# Nanobody substitutions against a transglutaminase-like protein

The target is a transglutaminase-like superfamily protein from Eubacteriales.

Target sequence: MMPDPWPERPDLDDYLRHDDIIDYDDPLIEEAVEQITDGLKDNISKAQAIYEFVRDQIFHSFQINATSITIKASEVLEKGHGTCYAQAHLLAALMRAAGIPCGLCYQIRKDQDDSDGKRLIVHGFNAVYIEEIGKWIRLDASRSIEEYNPSFDFEREASELEVDTQAGEHDDPVVYINPSKTIIKTLRKYDNIEDLKKNMPDKY

Starting nanobody, numbered sequentially along the chain: QLQLVESGGGLVQAGGSMRLSCAASRDIETFEVGWHRQAPGKQRELVAKILVLDISYADSVKGRFTISRDNTKNTVYLQMNSLKVEDTAVYYCAAINIFLNKEYWGQGTQVTVSS

Predicted complex (target, then binder):
């Protein structure tokens, strides 16, 4: 049930740009990319190392009950935590800094933290264009660190993004160049993680 | 960058209690923070560490020492109970930014346990 990713724009250079959210011109991001990709020669290896870094080293803000809400990539890296949206901003920044086109993706998913189990919220993640494969690959770095897997497998990672349409979940195949303005507005609206968790966005 | 300042050390009688504090100049909630000690003529040893909710202790202090943190104050504590003469050492706070692989150390605070 996983449609092929559909880039918003055909030009890969659009997915290599930095801005104030995907701020990979920040020295912290540049330093991290250099360290993470040290000695790696191809984009598959670089993408794997970058993905594994964010998945394994960046805590989910709700899991740690963080004292702040992170938004831009450099902030996520500095503070070491972010929601799925913020982690997607960091992944995009690191990939783009390494020369790997990377965009933003969204789905409507059941809110796993909702006691009623009925609320639907926006889930944010990424897609990367892997030159050696010649196509866009979807990646979700905000997965639980409890599920450590030392073997990287693009097919396995993609299969975990399937949605349950009977439960009201919805996949959006578009690979966006920029983070959703609606999501950014939501992240800026709240002062603490508890309020954000209660008011997770259902639109993007 | 990150500065760590220990406090709370001093002289205490055996069997007594003492609380050490490690105040950080910025948030450290995702850092691995540990207390280390170095007794005269010995190598520095890890006493206790905390990463988010994961806590571990050296065998020699289990049940007597408790590490905790208050992220709103950027501070990590070491509560030391049932102190023994062999706990006499300089105690250091260390914070490790695991994802950037950077270590930061405080200046240390002296704890002296008299019999």
């Amino acid at each position: 049930m996983m449609p092929d990713p559909w880039p918003e724009r055909p030009d890969l250079d659009d997915y290599l740009r930095h801005d104030d959210i995907i701020d990979y011109d920040d020295p912290l991001i540049e330093e991290a990319v250099e360290q993470i990709t040290d000695g790696l020669k191809d984009n598959i290896s670089k993408a794997q190392a970058i993905y594994e870094f964010v998945r394994d080293q960046i805590f989910h803000s709700f899991q740690i009950n963080a004292t702040s809400i992170t938004i831009k990539a450099s902030e996520v890296l500095e503070k070491g935590h972010g929601t799925c949206y913020a982690q997607a901003h960091l992944l995009a920044a690191l990939m783009r800094a390494a020369g790997i086109p990377c965009g933003l993706c969204y789905q409507i998913r059941k809110d796993q933290d909702d006691s009623d189990g009925k609320r639907l919220i926006v889930h944010g993640f990424n897609a990367v264009y892997i030159e050696e494969i010649g196509k866009w690959i979807r990646l979700d770095a905000s997965r639980s660190i409890e599920e450590y897997n030392p073997s990287f497998d693009f097919e396995r990672e993609a299969s975990e993004l399937e949605v349950d349409t009977q439960a009201g979940e919805h996949d959006d195949p578009v690979v966006y160049i920029n983070p959703s303005k609606t999501i950014i507005k939501t992240l800026r609206k709240y002062d603490n993680i508890e309020d954000l968790k209660k008011n997770m966005p259902d639109k993007y | 960058q990150l500065q760590l300042v220990e406090s709370g050390g001093g002289l205490v009688q055996a069997g007594g209690s003492m609380r050490l504090s490690c105040a950080a100049s910025r948030d450290i909630e995702t850092f691995e923070v540990g207390w280390h000690r170095q007794a005269p003529g010995k190598q520095r040893e890890l006493v206790a560490k905390i990463l988010v909710l994961d806590i571990s202790y050296a065998d020699s202090v289990k049940g007597r020492f408790t590490i905790s943190r208050d992220n709103t104050k950027n501070t990590v504590y070491l509560q030391m109970n049932s102190l023994k003469v062999e706990d006499t050492a300089v105690y250091y706070c260390a914070a490790i930014n695991i994802f950037l692989n950077k270590e930061y150390w405080g200046q240390g605070t002296q704890v002296t346990v008299s019999s």

All structures and binding effects here are computed by a model rather than measured.

## Trial 1: Arg26Gln

Is the Arg26Gln variant a stronger or weaker binder than the starting nanobody, our first template? Weaker, by prediction. Arg26, in the binder's CDR1 loop, grazes target Glu78. The variant cannot be placed reliably, but losing a positive charge near that acid may explain the cost.

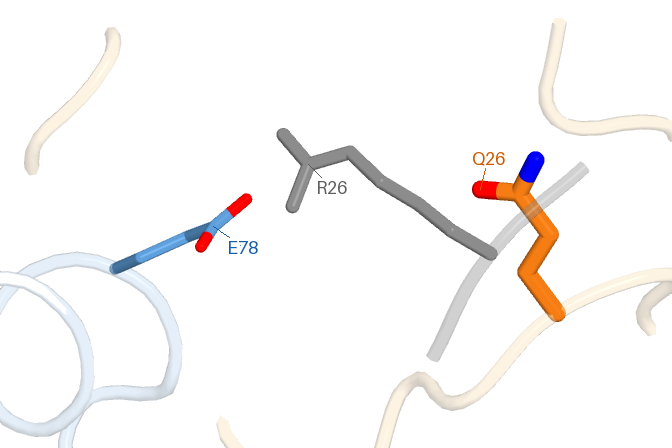
Arg26Gln near target Glu78, with the old side chain gray, the new one orange and the target blue. In every panel, a dashed line is a polar contact in that particular model; the text goes by what most predictions agree on, which may be fewer bonds.

## Trial 2: Glu29Leu

Would you rate Glu29Leu as positive, negative or neutral for affinity? Strongly negative, the model says. In CDR1, Glu29 rests against target loop residues Ala66 and Thr67, hydrogen bonding to the latter's backbone and side chain. Leucine's side chain can form neither bond, which may be why no dependable complex emerges.

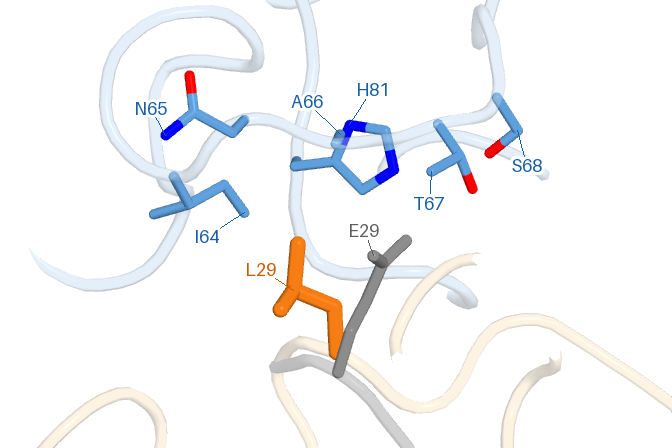
Glu29Leu beside target Ala66 and Thr67.

## Trial 3: Glu29Ile and Phe99Tyr

Would you expect Glu29Ile with Phe99Tyr to loosen the binder's hold? Yes, the predicted hold loosens greatly. Isoleucine cannot keep the bonds to target Thr67, while tyrosine adds a hydroxyl where CDR3 meets target Phe53, Gln57 and Gly80. The variant's position is uncertain, and neither substitution can be blamed alone.

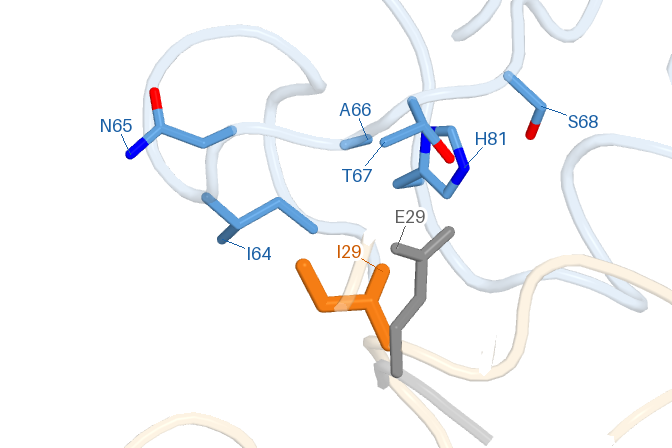
Glu29Ile beside target Ala66 and Thr67.

## Trial 4: Asp27Asn

Does Asp27Asn make this a weaker binder? Yes, in the model. Asp27 of CDR1 forms a salt bridge with Lys79 on a target helix. Asparagine is similar in size but neutral, so charge probably matters, although there is no trustworthy variant structure to inspect.

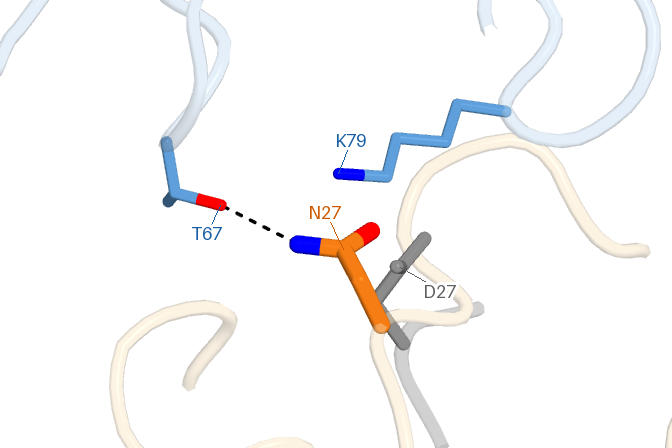
Asp27Asn with target Thr67 and Lys79.

## Trial 5: Leu51Trp

Can you tell whether Leu51Trp affects binding? It seems to: computed binding weakens. Leu51, in CDR2, only brushes target Phe59. Tryptophan may be too bulky here, but the model settles on no clear arrangement that would show it.

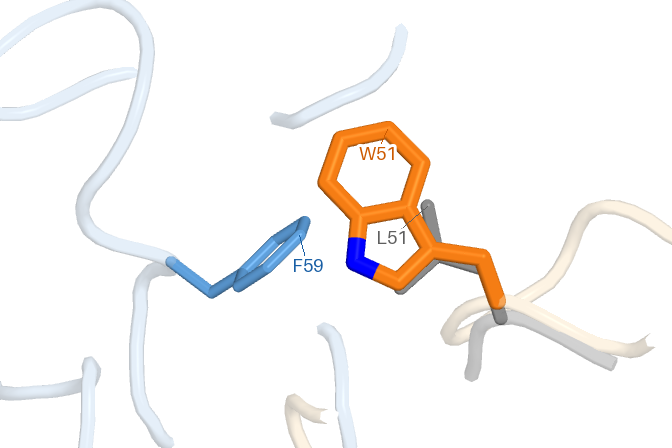
Leu51Trp near target Phe59.

## Trial 6: Asn97Phe

How would you characterise the impact of Asn97Phe on the bound state? The modelled complex is stabilised, and this variant becomes the template. In CDR3, Asn97 lightly contacts target Glu78, and phenylalanine also skims neighbouring Leu77. Binder Arg26 meanwhile gains a hydrogen bond to the target's Glu78 backbone, so the benefit may be partly indirect, through better seating of the loops.

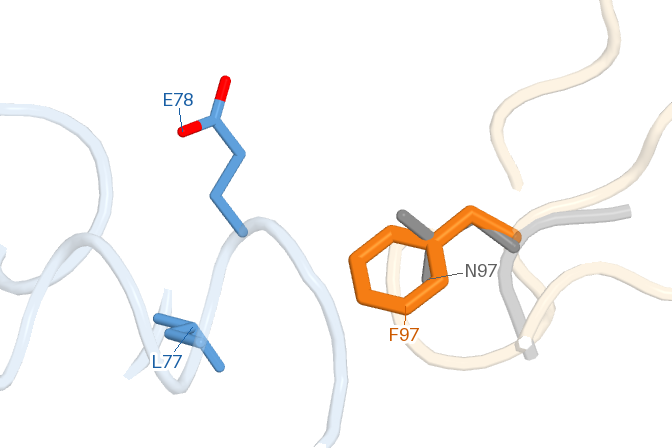
Asn97Phe beside target Leu77 and Glu78.

## Trial 7: Ile98Tyr

Which better describes the Ile98Tyr variant, stronger than the template or weaker? Neither; it is predicted to bind about equally, so the template stays. Ile98 of CDR3 has no lasting target contact, whereas tyrosine just reaches target Gln57. Binder Leu51 also settles against target Phe59, without evident benefit.

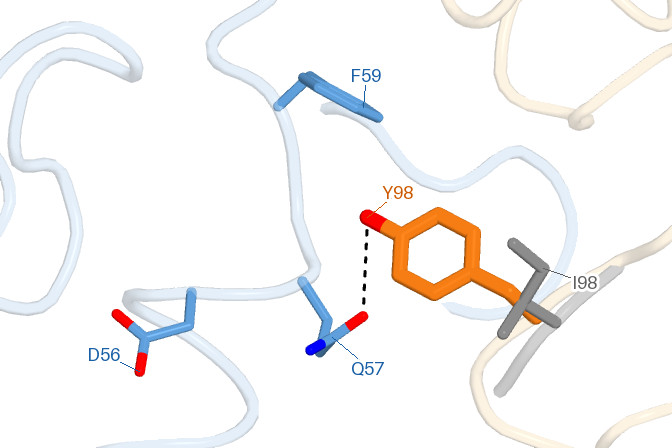
Ile98Tyr with target Asp56, Gln57 and Phe59.

## Trial 8: Arg26His

Is Arg26His positive, negative or neutral for predicted affinity? Negative, most likely. In this template, Arg26 holds target Glu78 through both a salt bridge and a hydrogen bond to its backbone. Histidine retains only a faint contact, probably because it is shorter and mostly uncharged.

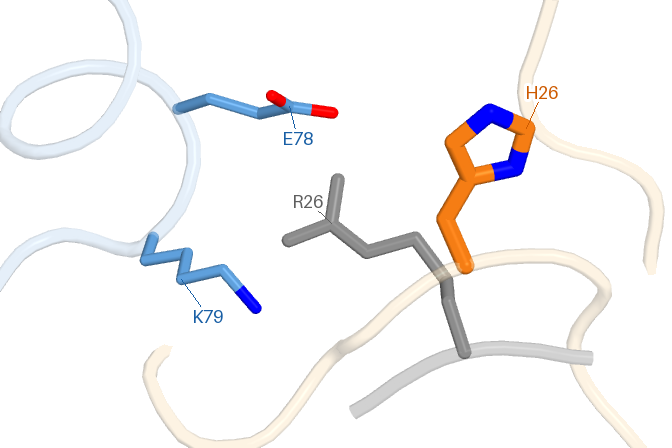
Arg26His near target Glu78 and Lys79.

## Trial 9: Glu29Val

Should Glu29Val loosen the hold on the target? Yes, the computed hold is far looser, and the binder's placement becomes unclear. Valine is short and nonpolar, so, like leucine, it presumably suffers from having nothing to replace glutamate's hydrogen bonds to target Thr67.

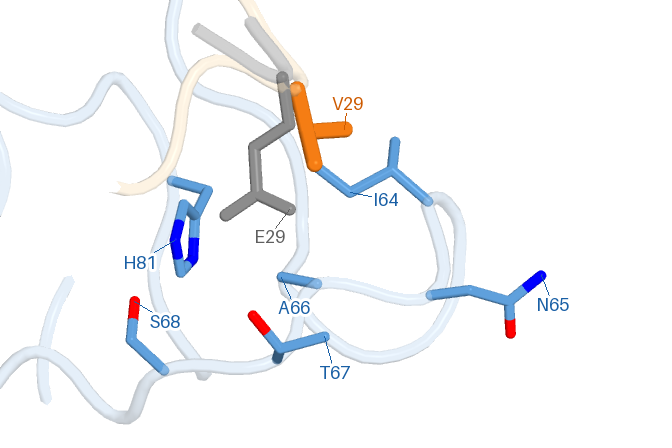
Glu29Val beside target Ala66 and Thr67.

## Trial 10: Arg26Lys and Leu100Val

Do Arg26Lys and Leu100Val together weaken the binder? Yes, it is predicted to be much weaker. Lysine keeps the charge but may not reproduce arginine's bonding to target Glu78. Valine shortens a CDR3 side chain that by now scarcely reaches target Leu28, Glu31 and Gln35. No reliable complex results, and the two effects cannot be separated.

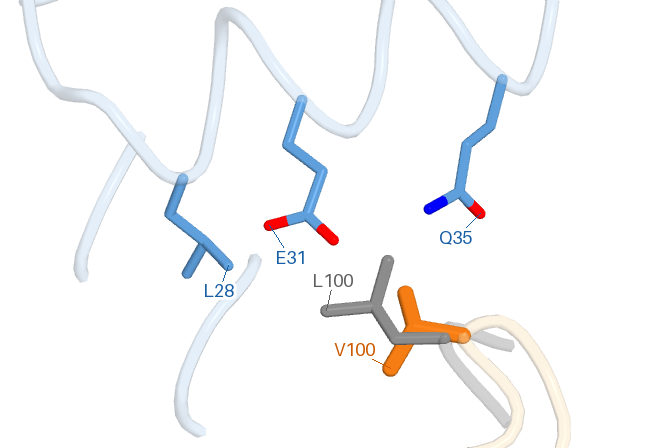
Leu100Val, laid onto the earlier design's pose, near target Leu28, Glu31 and Gln35.

## Trial 11: Phe99Ile and Leu100Phe

Does pairing Phe99Ile with Leu100Phe affect binding? It appears to: predicted binding improves, and both enter the template. Binder Ile99 keeps its predecessor's contact with target Phe53 and adds Leu77. Where leucine made only glancing contacts, binder Phe100 lies against target Leu28, Glu31, Ala32 and Leu77.

Elsewhere, binder Leu51 closes on target Phe59, while binder Arg26 loses its salt bridge to target Glu78 and binder Thr30 its packing against target Lys79. Fuller coverage of the target's helices plausibly outweighs those losses, though neither substitution earns the credit alone.

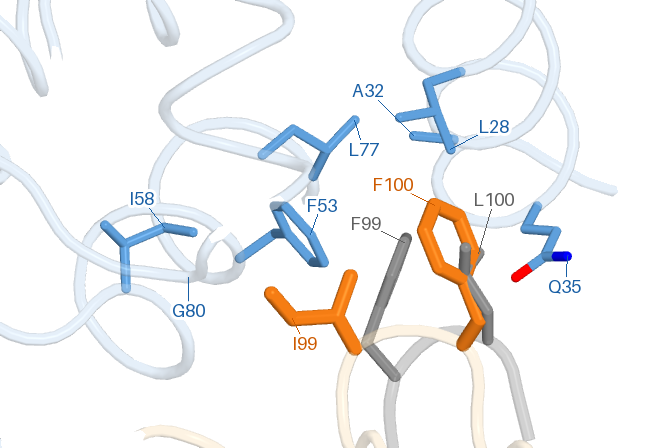
Phe99Ile and Leu100Phe among target Leu28, Ala32, Phe53 and Leu77.

## Trial 12: Leu51Phe

What does Leu51Phe do to the bound state? Its computed stability is essentially unaltered, and the template keeps leucine. Either side chain sits against target Phe59, so an aromatic ring apparently adds little to the existing hydrophobic contact.

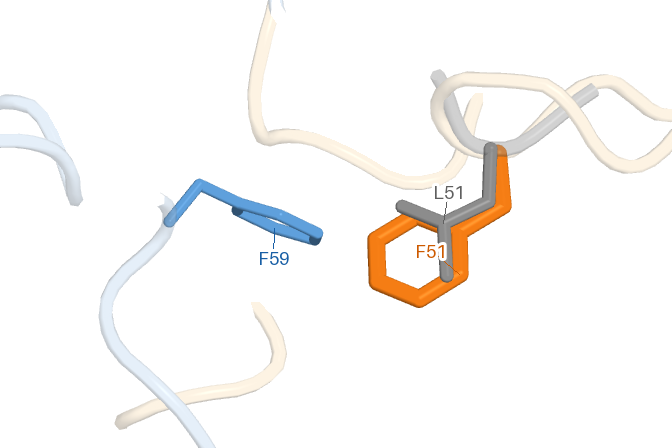
Leu51Phe near target Phe59.

## Trial 13: Ile98Tyr

On the present template, does Ile98Tyr give a stronger binder or a weaker one? A stronger one, by prediction, and it is carried forward. Isoleucine and tyrosine both merely graze target Gln57, so the contacts do not explain the gain. The contrast with trial 7 suggests that the new neighbours at binder positions 99 and 100 matter.

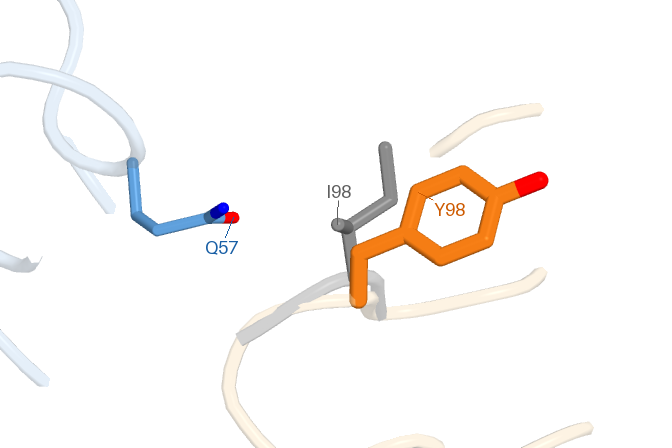
Ile98Tyr near target Gln57.

## Trial 14: Asp27Asn

How would you rate Asp27Asn for affinity now? Negative again, in the model. Asparagine hydrogen bonds to target Thr67 but gives up the salt bridge to target Lys79, and binder Arg26 loses its bond to the target's Glu78 backbone. The new bond seems insufficient compensation.

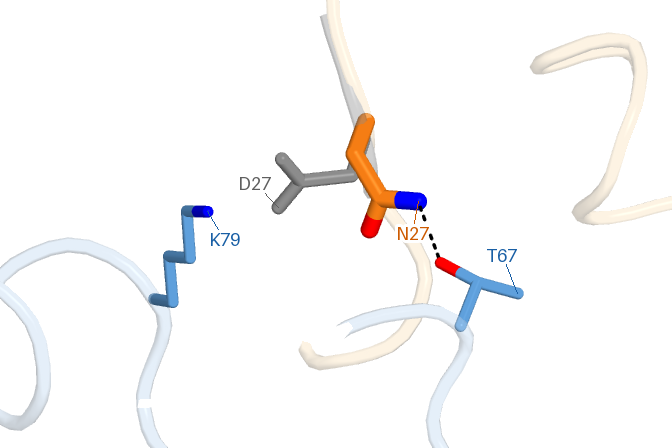
Asp27Asn with target Thr67 and Lys79.

## Trial 15: Glu29Leu

With CDR3 remodelled, would you expect Glu29Leu to loosen the hold? Yes, the predicted loss is large. Leucine nestles against target Ile64 and Ala66, but the hydrogen bonds to target Thr67 vanish, as does binder Asp27's salt bridge to target Lys79. Hydrophobic contact looks a poor substitute for this polar network.

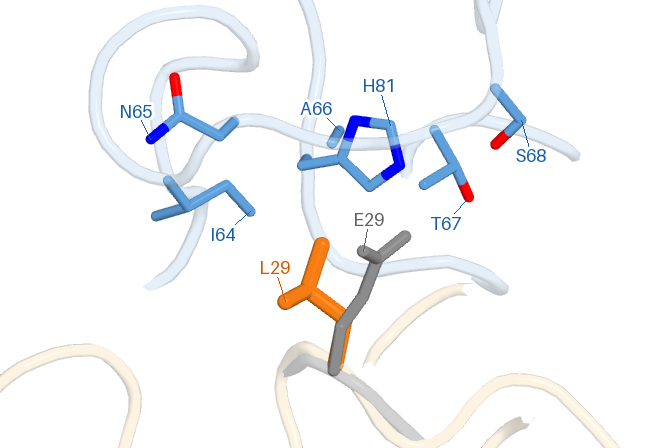
Glu29Leu beside target Ile64, Ala66 and Thr67.

## Trial 16: Arg26Phe and Phe100Ile

Does combining Arg26Phe with Phe100Ile make a weaker binder? Yes, far weaker, as computed. Binder position 26 loses its bond to target Glu78 and finds no stable partner. Binder Ile100 keeps target Leu28 and Ala32 but lets go of Glu31 and Leu77. Either loss could contribute, and binder Ile99's added contact with target Gln57 evidently falls short of offsetting them.

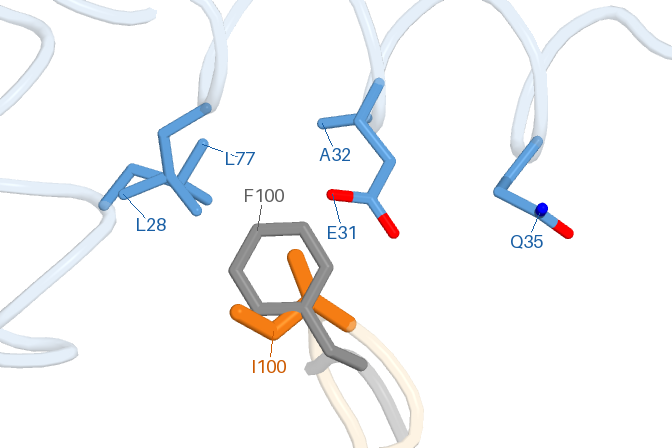
Phe100Ile among target Leu28, Glu31, Ala32 and Leu77.

## Trial 17: Asp27Asn and Glu29Leu

Can you tell whether Asp27Asn with Glu29Leu changes binding? It seems to: modelled binding weakens sharply, and no convincing complex emerges. The pair removes the CDR1 acids that engage target Lys79 and Thr67. Each substitution is costly alone, and neither appears to rescue the other.

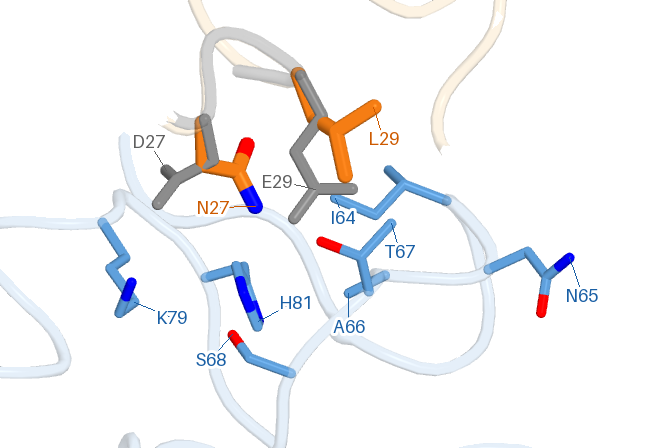
Asp27Asn and Glu29Leu, laid onto the earlier design's pose, near target Ala66, Thr67 and Lys79.

## Trial 18: Thr30Met

How would you describe the effect of Thr30Met on the bound state? The predicted complex is greatly destabilised. Thr30 of CDR1 tucks against target Phe59, Gly80 and His81 and hydrogen bonds to the target's Lys79 backbone. Methionine lacks the hydroxyl and may be too long for this niche, though its placement is uncertain.

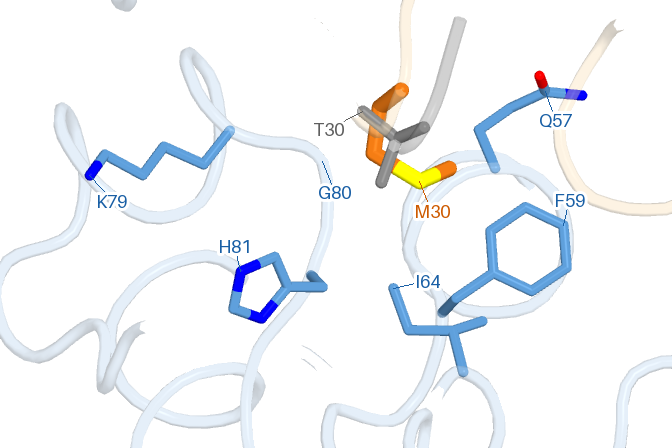
Thr30Met among target Phe59, Lys79, Gly80 and His81.

## What the target wants

The best design in the series is the trial 13 variant, carrying Asn97Phe, Ile98Tyr, Phe99Ile and Leu100Phe. It is predicted to bind far better than the start, and its interface is modelled with confidence.

Final sequence: QLQLVESGGGLVQAGGSMRLSCAASRDIETFEVGWHRQAPGKQRELVAKILVLDISYADSVKGRFTISRDNTKNTVYLQMNSLKVEDTAVYYCAAIFYIFNKEYWGQGTQVTVSS

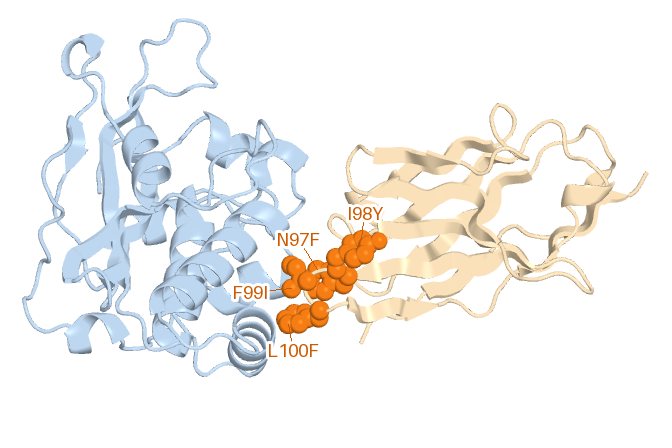
The final complex, with the target pale blue, the binder pale orange and the substituted side chains as orange spheres.

The predictions favor a polar CDR1: Arg26 for the backbone of target Glu78, Asp27 for target Lys79, Glu29 for target Thr67, and small, hydroxyl-bearing Thr30 beside target Gly80. They favor hydrophobic side chains elsewhere. In CDR2, Leu51 and the unvaried Val52 cover target Phe59. In CDR3, Ile99 and Phe100 together cover the helical surface around target Leu28, Phe53 and Leu77. Aromatics at binder positions 97 and 98 help despite little direct contact, though Tyr98 does so only alongside Ile99 and Phe100.

In the binder, the predictions argue against replacing Arg26, neutralising Asp27 or enlarging Leu51 to tryptophan, and most strongly against nonpolar side chains at position 29 or methionine at position 30.